Designing a minibinder against RsfS

The target is the bacterial ribosomal silencing factor RsfS.

Target sequence: MEMSAEKLVQLIAQRVYDRKGFNIMAIDVREVSSITDFLLIAEGNIERHVVAISEDIQDCMREIGEKPFRVEGRENGDWLVLDYLNIMIHLFIPEMREKYQLEKLWSNGKIVDLHIETDKSKSNAI

Starting binder: SPEIDRKIDELAKKIAALDEKLAAEFRKFVEIQSDDEDEEDADEFLAVVIAFFAMLYGRALYLKNQ

A model of the two together, with the target as the first chain:
């Protein structure tokens, strides 16, 4: 990965927000997990929205030369995983996220300070 | 359910042989479900957990062998 994983997490989080994904968080898990370096967790409102967000992420990542090692859960869309090795992305519908609260598994990780530009934030960028 | 319990035991053994930190993560996830109020909801959650950790196991095995 040419871009730093931290910068890439910011880019992905921004794309999720731009596609109306919500409850976006990222966790630095390098000290508490052997699976990946960073987790990004977010929601889409229904299964089809989750799938659409995942496809947009993959499009964005392909443009910078990154392809996923594995994609899981695309057929159902209630819990979808994009595995980019150093970054693992979890997309849920709200029912799945609320019922299982899977982000608690990594509560010992370090929350990443995400700087997502909203419409208000973007007007300041002139 | 006996089928879900068998899958958990089977997967737990595979993970433990490969990556003990991942095995600890799997056990934590299974323990969260042991507090669930409804057996049908418990099986549904555990099926999701099994699918997720089976994917992680395959990933870990691939990375170890490359």
């Amino acid at each position: 990965m040419e871009m730093s994983a931290e910068k890439l997490v910011q880019l992905i989080a921004q794309r999720v927000y731009d596609r109306k994904g919500f409850n976006i968080m990222a966790i630095d898990v390098r000290e508490v997990s052997s699976i990946t370096d960073f987790l990004l967790i977010a929601e889409g409102n229904i299964e089809r929205h989750v799938v659409a967000i995942s496809e947009d992420i993959q499009d964005c990542m392909r443009e910078i030369g990154e392809k996923p090692f594995r994609v899981e859960g695309r057929e159902n869309g209630d819990w979808l995983v994009l595995d980019y090795l150093n970054i693992m992305i979890h997309l849920f519908i709200p029912e799945m996220r609320e019922k299982y609260q899977l982000e608690k598994l990594w509560s010992n990780g370090k929350i990443v300070d995400l700087h997502i530009e909203t419409d208000k934030s973007k007007s300041n960028a002139i | 359910s006996p089928e879900i319990d068998r899958k958990i035991d089977e997967l737990a053994k595979k993970i433990a042989a490969l990556d003990e930190k991942l095995a600890a993560e799997f056990r934590k996830f299974v323990e969260i479900q042991s507090d669930d109020e409804d057996e049908e909801d418990a099986d549904e959650f555990l099926a999701v957990v099994i699918a997720f950790f089976a994917m992680l196991y395959g990933r870990a095995l691939y990375l170890k062998n490359q």

Every structure and binding outcome here is a computed prediction, not an experimental measurement.

Trial 1. What does Q33N do in the binder's second helix? Prediction: Binding is about unchanged, so the starting design remains the baseline. Asparagine keeps glutamine's amide on a side chain one carbon shorter, and neither residue makes a lasting contact with the target.

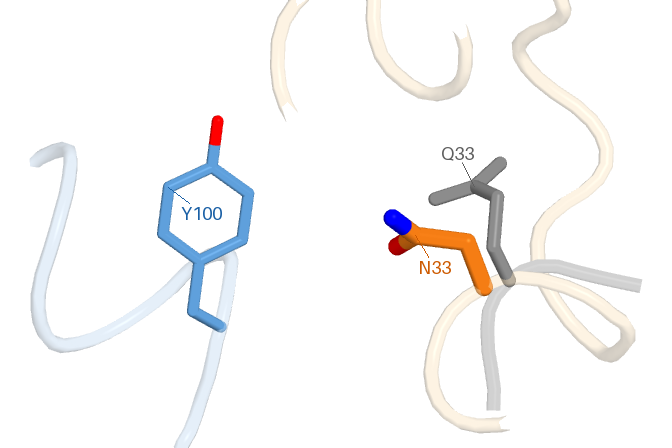
Q33N near target Y100, with the old side chain in gray, the new one in orange and the target in blue. In every panel, a dashed line is a polar contact in that particular model; the text follows the consensus of the predictions, so the two can differ.

Trial 2. How does E25Q, also in helix 2, compare? Prediction: It comes out level with the baseline and is not kept. The glutamate rests against target S33 and hydrogen-bonds to it. With neutral glutamine the binder shifts, and the side chain instead bonds to the backbone of target L105 and lies against W106. Contacts appear elsewhere too, including binder F29 with target Y100, without a net benefit.

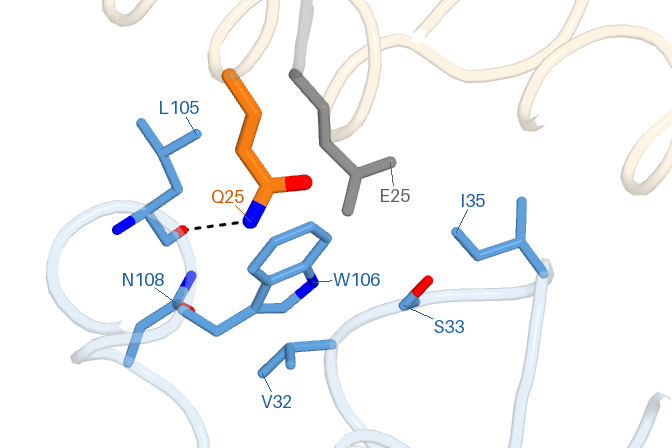
E25Q with target S33, L105 and W106.

Trial 3. What happens with K21T+Q33N, both in helix 2? Prediction: The pair is predicted to strengthen binding greatly and becomes the baseline. Binder K21 leans on target S34, whereas the shorter threonine only grazes the V32 to S34 loop. Binder N33 now meets target Y100, and binder E25 and F29 reach target W106 and W79 respectively, though some other packing is lost. Since Q33N alone makes little difference, K21T appears to matter, either by itself or in partnership with it.

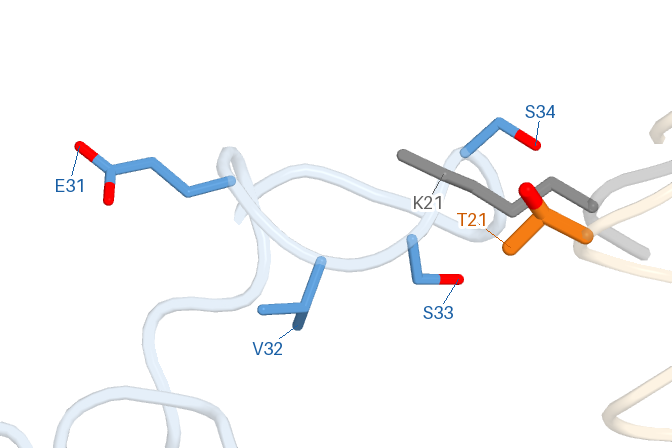
K21T beside target V32, S33 and S34.

Trial 4. How does the binder respond to K28L+R59E, in helices 2 and 3? Prediction: It underperforms badly in silico, and the baseline stands. Binder K28 normally lies against target L105, while R59 hydrogen-bonds to the target backbone at S34, I35 and L85. The variant cannot be placed reliably on the target. Glutamate cannot donate arginine's hydrogen bonds and may be repelled by nearby target D83, but either mutation could be responsible.

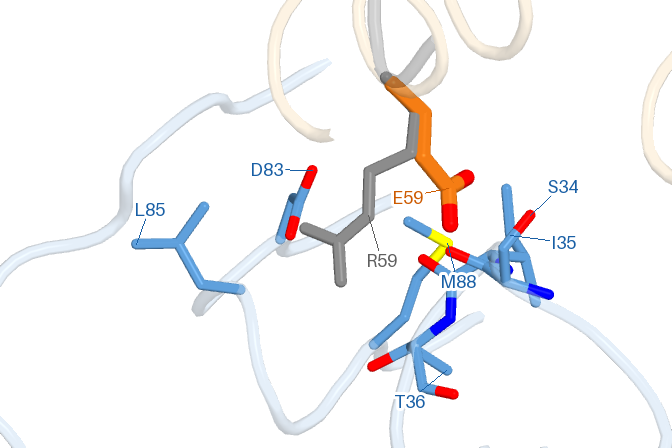
R59E with target S34, I35, D83 and L85.

Trial 5. What about M55Y in helix 3? Prediction: This variant is predicted to bind far worse and is set aside. The methionine fits against V81, M88 and H90 on the target's strands, and with tyrosine no convincing complex emerges. A flexible side chain can probably follow this surface in a way that a broad, rigid ring cannot.

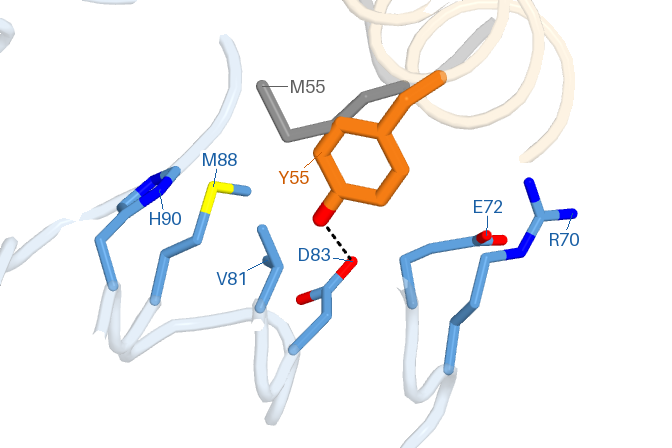
M55Y among target R70, E72, V81, M88 and H90.

Trial 6. Where does F29W+R59Y, spanning helices 2 and 3, leave the design? Prediction: It comes out far behind, and neither mutation is kept. Binder F29 sits among target W79, Y100, L102 and L105, and binder R59 bonds to the backbone of the target's loops. The variant's binding position is uncertain. Tryptophan may crowd the hydrophobic patch, and tyrosine cannot reproduce arginine's charge or its spread of hydrogen bonds, but the two effects are not separated.

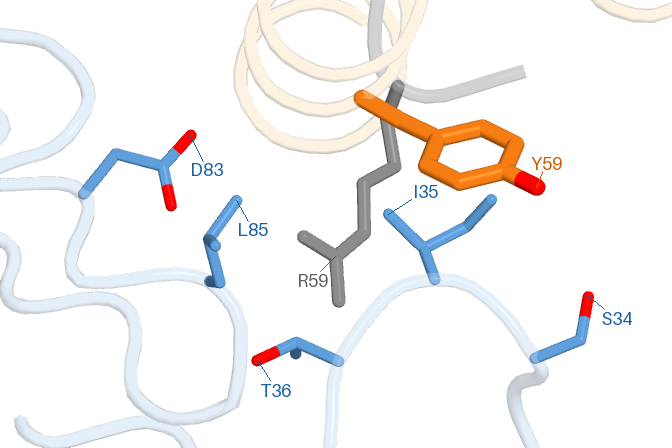
R59Y with target S34, I35, D83 and L85.

Trial 7. What follows from reversing a charge in helix 2 with K28D? Prediction: The mutation is predicted to weaken binding sharply, so K28 stays. Lysine's long hydrocarbon stem suits its contact with target L105, whereas the aspartate variant has no dependable docking position. The shorter reach, the negative charge or both could account for this.

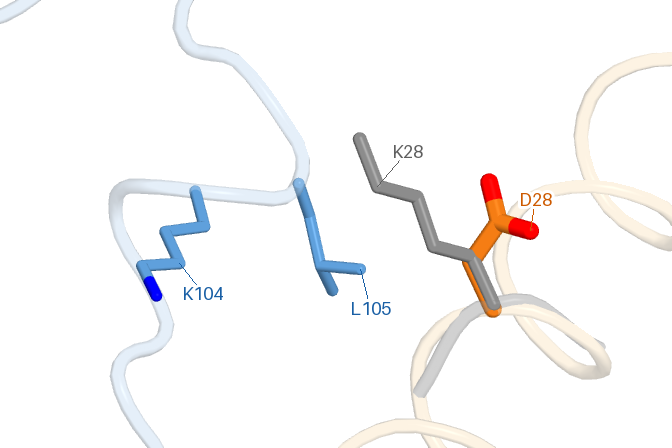
K28D beside target K104 and L105.

Trial 8. How does A42K in helix 3 fare? Prediction: It outperforms the baseline in silico and is carried forward with K21T+Q33N. Neither alanine nor lysine holds a contact with the target, so direct interactions do not explain the gain. Elsewhere, binder K28 gains a hydrogen bond to the backbone of target L105 and binder F45 meets target K99, while other contacts, including binder F29 with target W79, drop away.

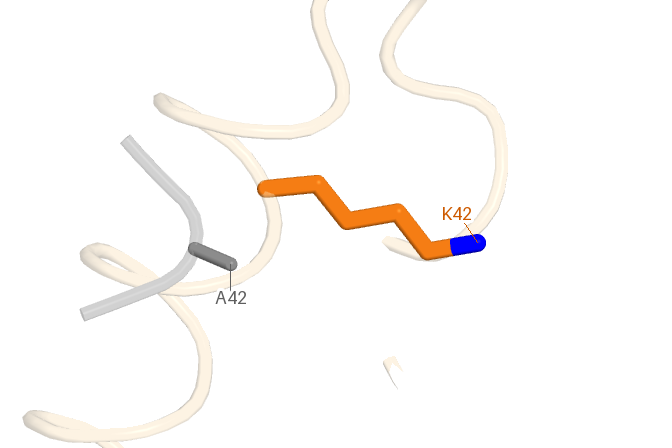
A42K, with no target residue close enough to be drawn.

Trial 9. What is the effect of E25Y in helix 2? Prediction: The design is predicted to bind much worse, and the baseline is retained. At this stage binder E25 touches and hydrogen-bonds to both S33 and W106 of the target. Tyrosine leaves the complex unresolved. Because glutamine is tolerated on the starting design, the ring's bulk and shape seem likelier causes than the loss of charge alone.

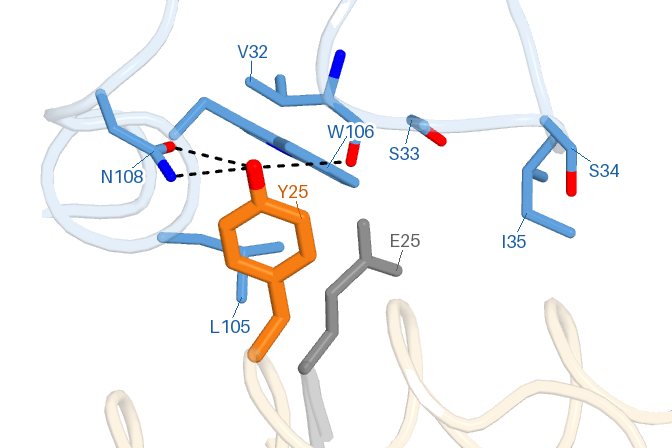
E25Y with target S33, L105 and W106.

Trial 10. What does Y62I change near the end of helix 3? Prediction: It comes out well behind the baseline, a large loss, and is dropped. Both side chains touch target F69, although isoleucine cannot offer the same ring-to-ring contact. Farther away, binder K28 loses its hydrogen bond to target L105, and binder F45 leaves target K99 and Y100. Some new packing forms, but the altered fit apparently costs more than it returns.

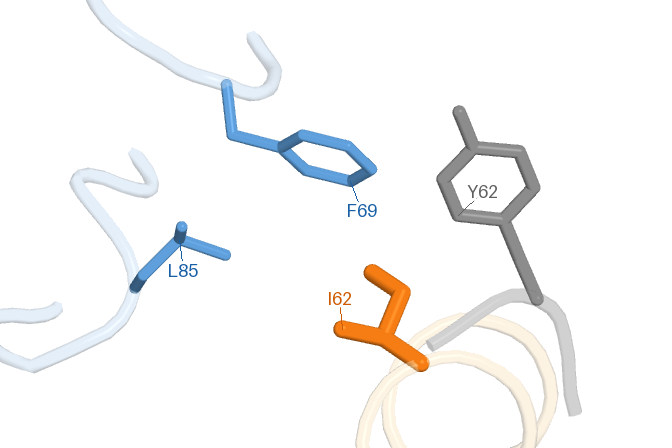
Y62I near target F69 and L85.

Trial 11. And L63E, one position farther along? Prediction: A large weakening of binding is predicted, so the leucine stays. Binder L63 nestles against target F69 and L85, and the glutamate variant finds no well-defined place on the target. Putting a charge against these two hydrophobic side chains probably means shedding water with no polar partner in exchange.

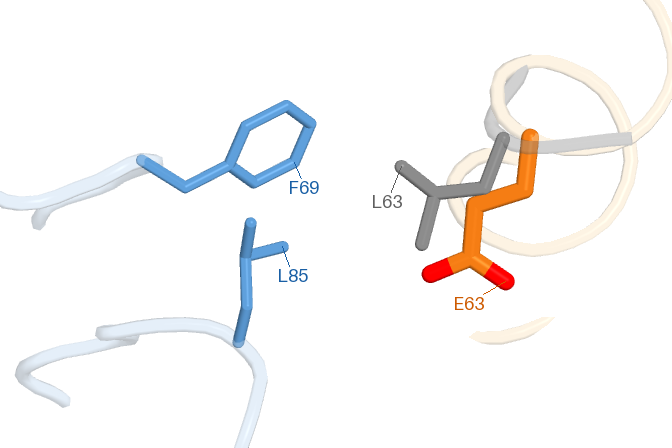
L63E near target F69 and L85.

Trial 12. What comes of F45Q in helix 3? Prediction: It is predicted to bind far better and joins the baseline. Phenylalanine lies against target K99 and Y100. Glutamine preserves both contacts and adds a hydrogen bond to the K99 backbone, which a phenyl ring cannot make. That bond may help seat the neighboring helix, since binder E25 now touches target L105, binder K28 bonds to the backbone of target K104, and binder F29 regains target W79.

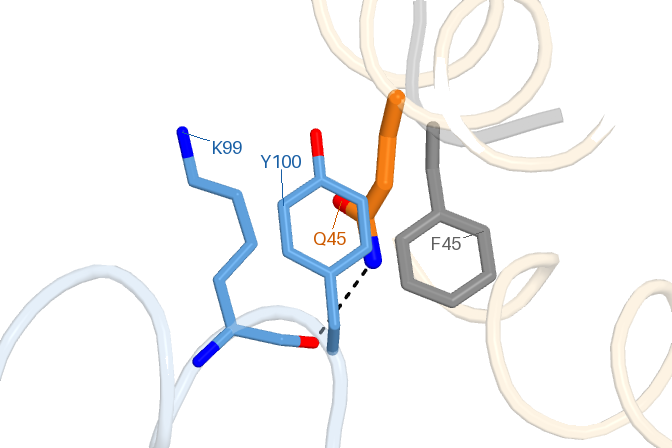
F45Q beside target K99 and Y100.

Trial 13. How does F53R, midway along helix 3, turn out? Prediction: It underperforms by a wide margin in silico and is not adopted. Binder F53 makes a hydrophobic contact with target L105, while the arginine variant yields no trustworthy arrangement. A charged group is probably a poor neighbor for that leucine, and losing the ring might also disturb the binder's own core.

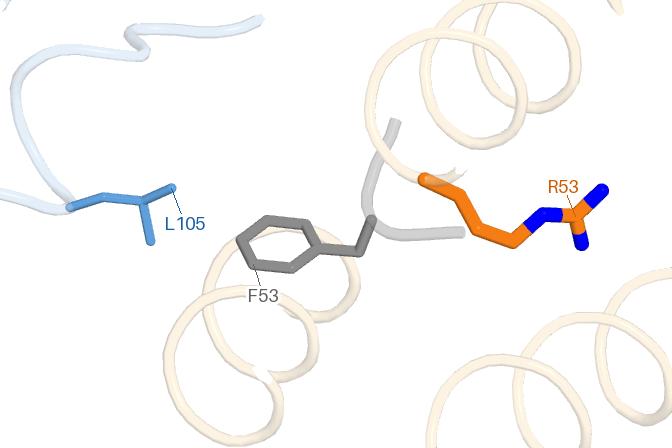
F53R next to target L105.

Trial 14. What happens when helices 2 and 3 carry F29N+V48I? Prediction: The pair is predicted to weaken binding severely, leaving the baseline as it is. Binder F29 contacts target W79, Y100, L102 and L105, and binder V48 shares the first two. No reliable complex is available for the variant. Asparagine removes much of the hydrophobic surface and isoleucine adds bulk nearby, but neither is tested alone.

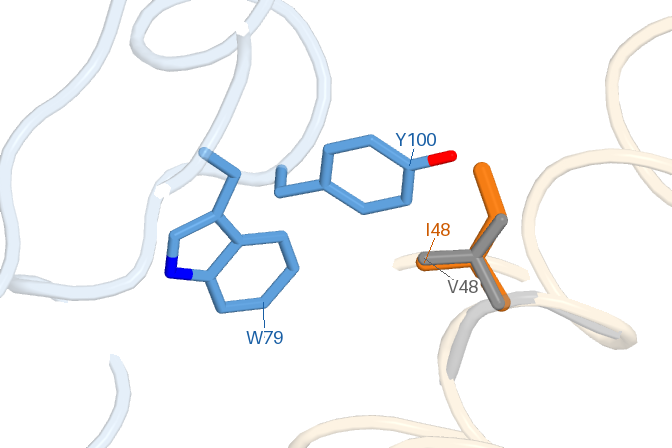
V48I with target W79 and Y100.

Trial 15. How about D19Q+F29V, in helix 2 and the loop before it? Prediction: This combination comes out far behind and is discarded. In the baseline, binder D19 hydrogen-bonds to target S34 and binder F29 covers the patch around target L102. The variant's placement is too uncertain to show new contacts. Valine may be too small for that patch, and glutamine may misplace the loop's hydrogen bond. Either or both could contribute.

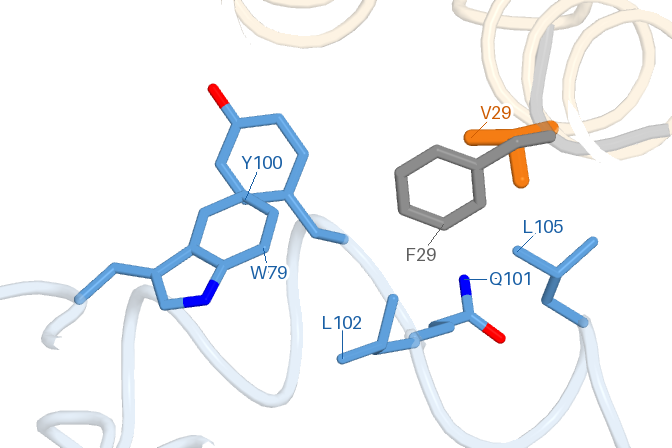
F29V among target W79, Y100, L102 and L105.

Trial 16. What does Q45E do in helix 3? Prediction: It is predicted to bind worse, so Q45 remains. Glutamate still lies against target K99 and Y100, but the hydrogen bond to the K99 backbone disappears, as do the contacts of binder N33 and V49 with target Y100. The two side chains are almost the same shape, which suggests that glutamine's ability to donate a hydrogen bond matters. Both glutamate and the original phenylalanine lack it.

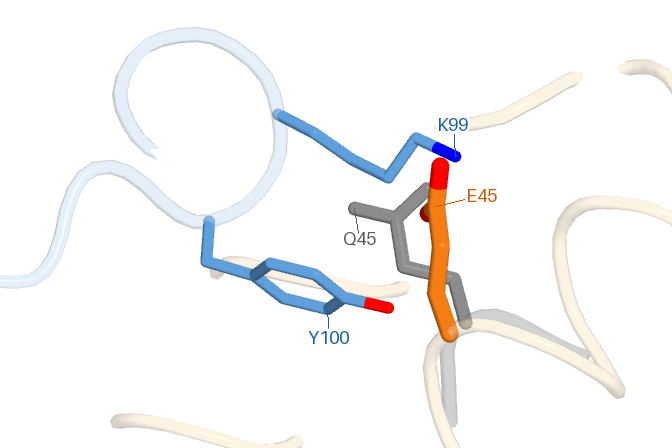
Q45E beside target K99 and Y100.

Trial 17. What is the result of D19Y in the loop before helix 2? Prediction: It underperforms heavily in silico, and the aspartate is kept. Binder D19 hydrogen-bonds to target S34, whereas the tyrosine variant has no clear binding position. A compact acceptor seems to suit this serine better than a large ring, although a change in the binder's loop shape is also possible.

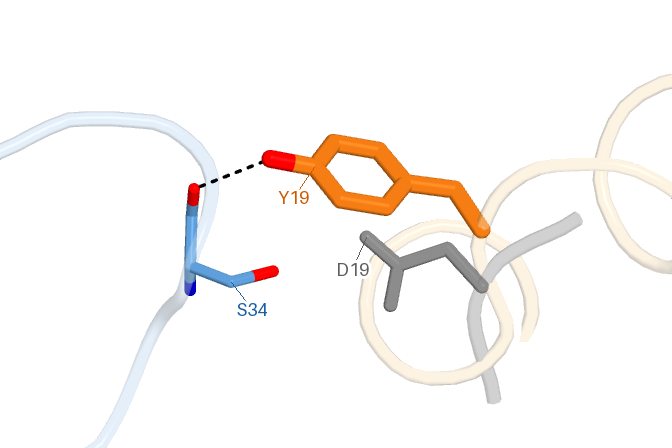
D19Y next to target S34.

Trial 18. How does Q45E+V48K, on neighboring turns of helix 3, compare? Prediction: The pair is predicted to bind far worse and is not carried forward. Binder Q45 bonds to the backbone of target K99, and binder V48 rests on target W79 and Y100. The variant cannot be docked with confidence. Q45E alone does less damage, so V48K probably adds to the loss by placing a long, charged side chain against the aromatic patch.

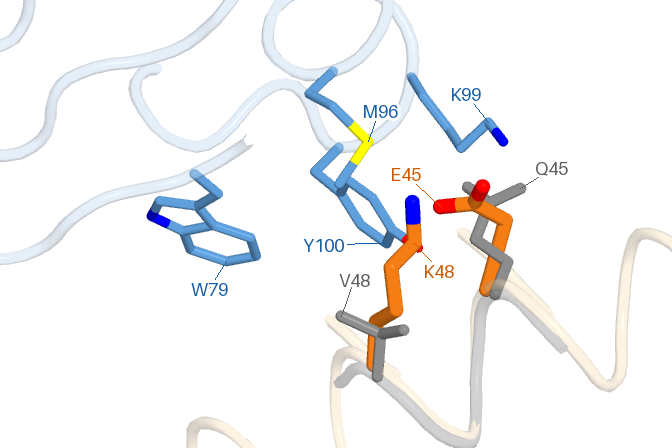
Q45E+V48K with target W79, M96, K99 and Y100.

Trial 19. What does K28R bring to helix 2? Prediction: It performs about the same in silico, and the baseline keeps its lysine. Arginine preserves the packing against target L105 and the hydrogen bonds to the K104 and L105 backbone. It also bonds to target S107, with no evident benefit. Either long, positively charged side chain appears to serve here.

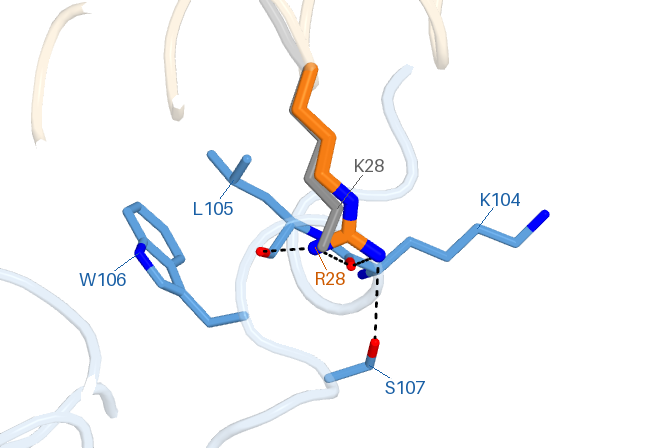
K28R with target K104, L105, W106 and S107.

The best design overall carries K21T+Q33N+A42K+F45Q. It is predicted to bind far better than the starting binder, and its interface is modelled with confidence.

Final binder: SPEIDRKIDELAKKIAALDETLAAEFRKFVEINSDDEDEEDKDEQLAVVIAFFAMLYGRALYLKNQ

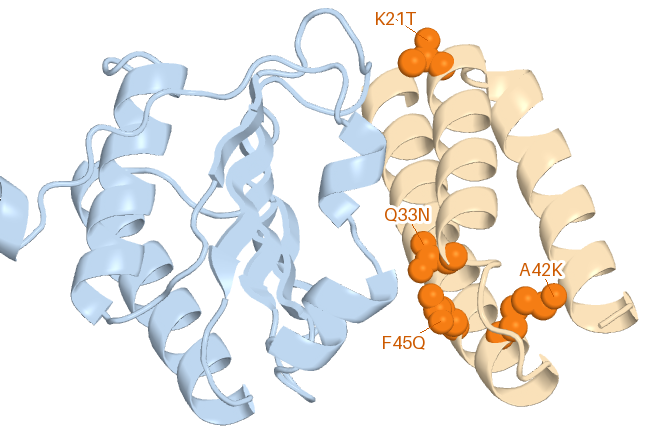
The final complex, with the target in pale blue, the binder in pale orange and the side chains of K21T, Q33N, A42K and F45Q as orange spheres.

What does RsfS want from a binder? The predictions favor closely fitted hydrophobic side chains on helices 2 and 3. Binder F29, V48, F52 and F53 cover the target surface formed by W79, Y100, L102 and L105. Farther along, flexible M55 lies across the target's strands, aromatic Y62 meets target F69, and hydrophobic L63 meets target L85.

Around that packing, the predictions favor hydrogen bonds, many of them to the target's backbone. On the binder, this means lysine or arginine at 28 for target K104 and L105, and neutral amides at 33 and 45 for target Y100 and K99. Binder R59 bonds to the backbone of target I35 and L85 and forms a salt bridge with D83, while binder D19 and E25 supply acceptors for target S34, S33 and W106. Threonine at 21, alongside N33, and lysine at 42 are also favored, for less clear reasons.

The changes to avoid, according to the predictions, are charges at hydrophobic binder positions 53 and 63 and probably 48, acidic residues at 28 and 45, tyrosine at 19, 25 or 55, and isoleucine in place of the ring at 62. Binder F29 and R59 also look worth preserving, though that advice rests on their modelled contacts and on paired mutations only.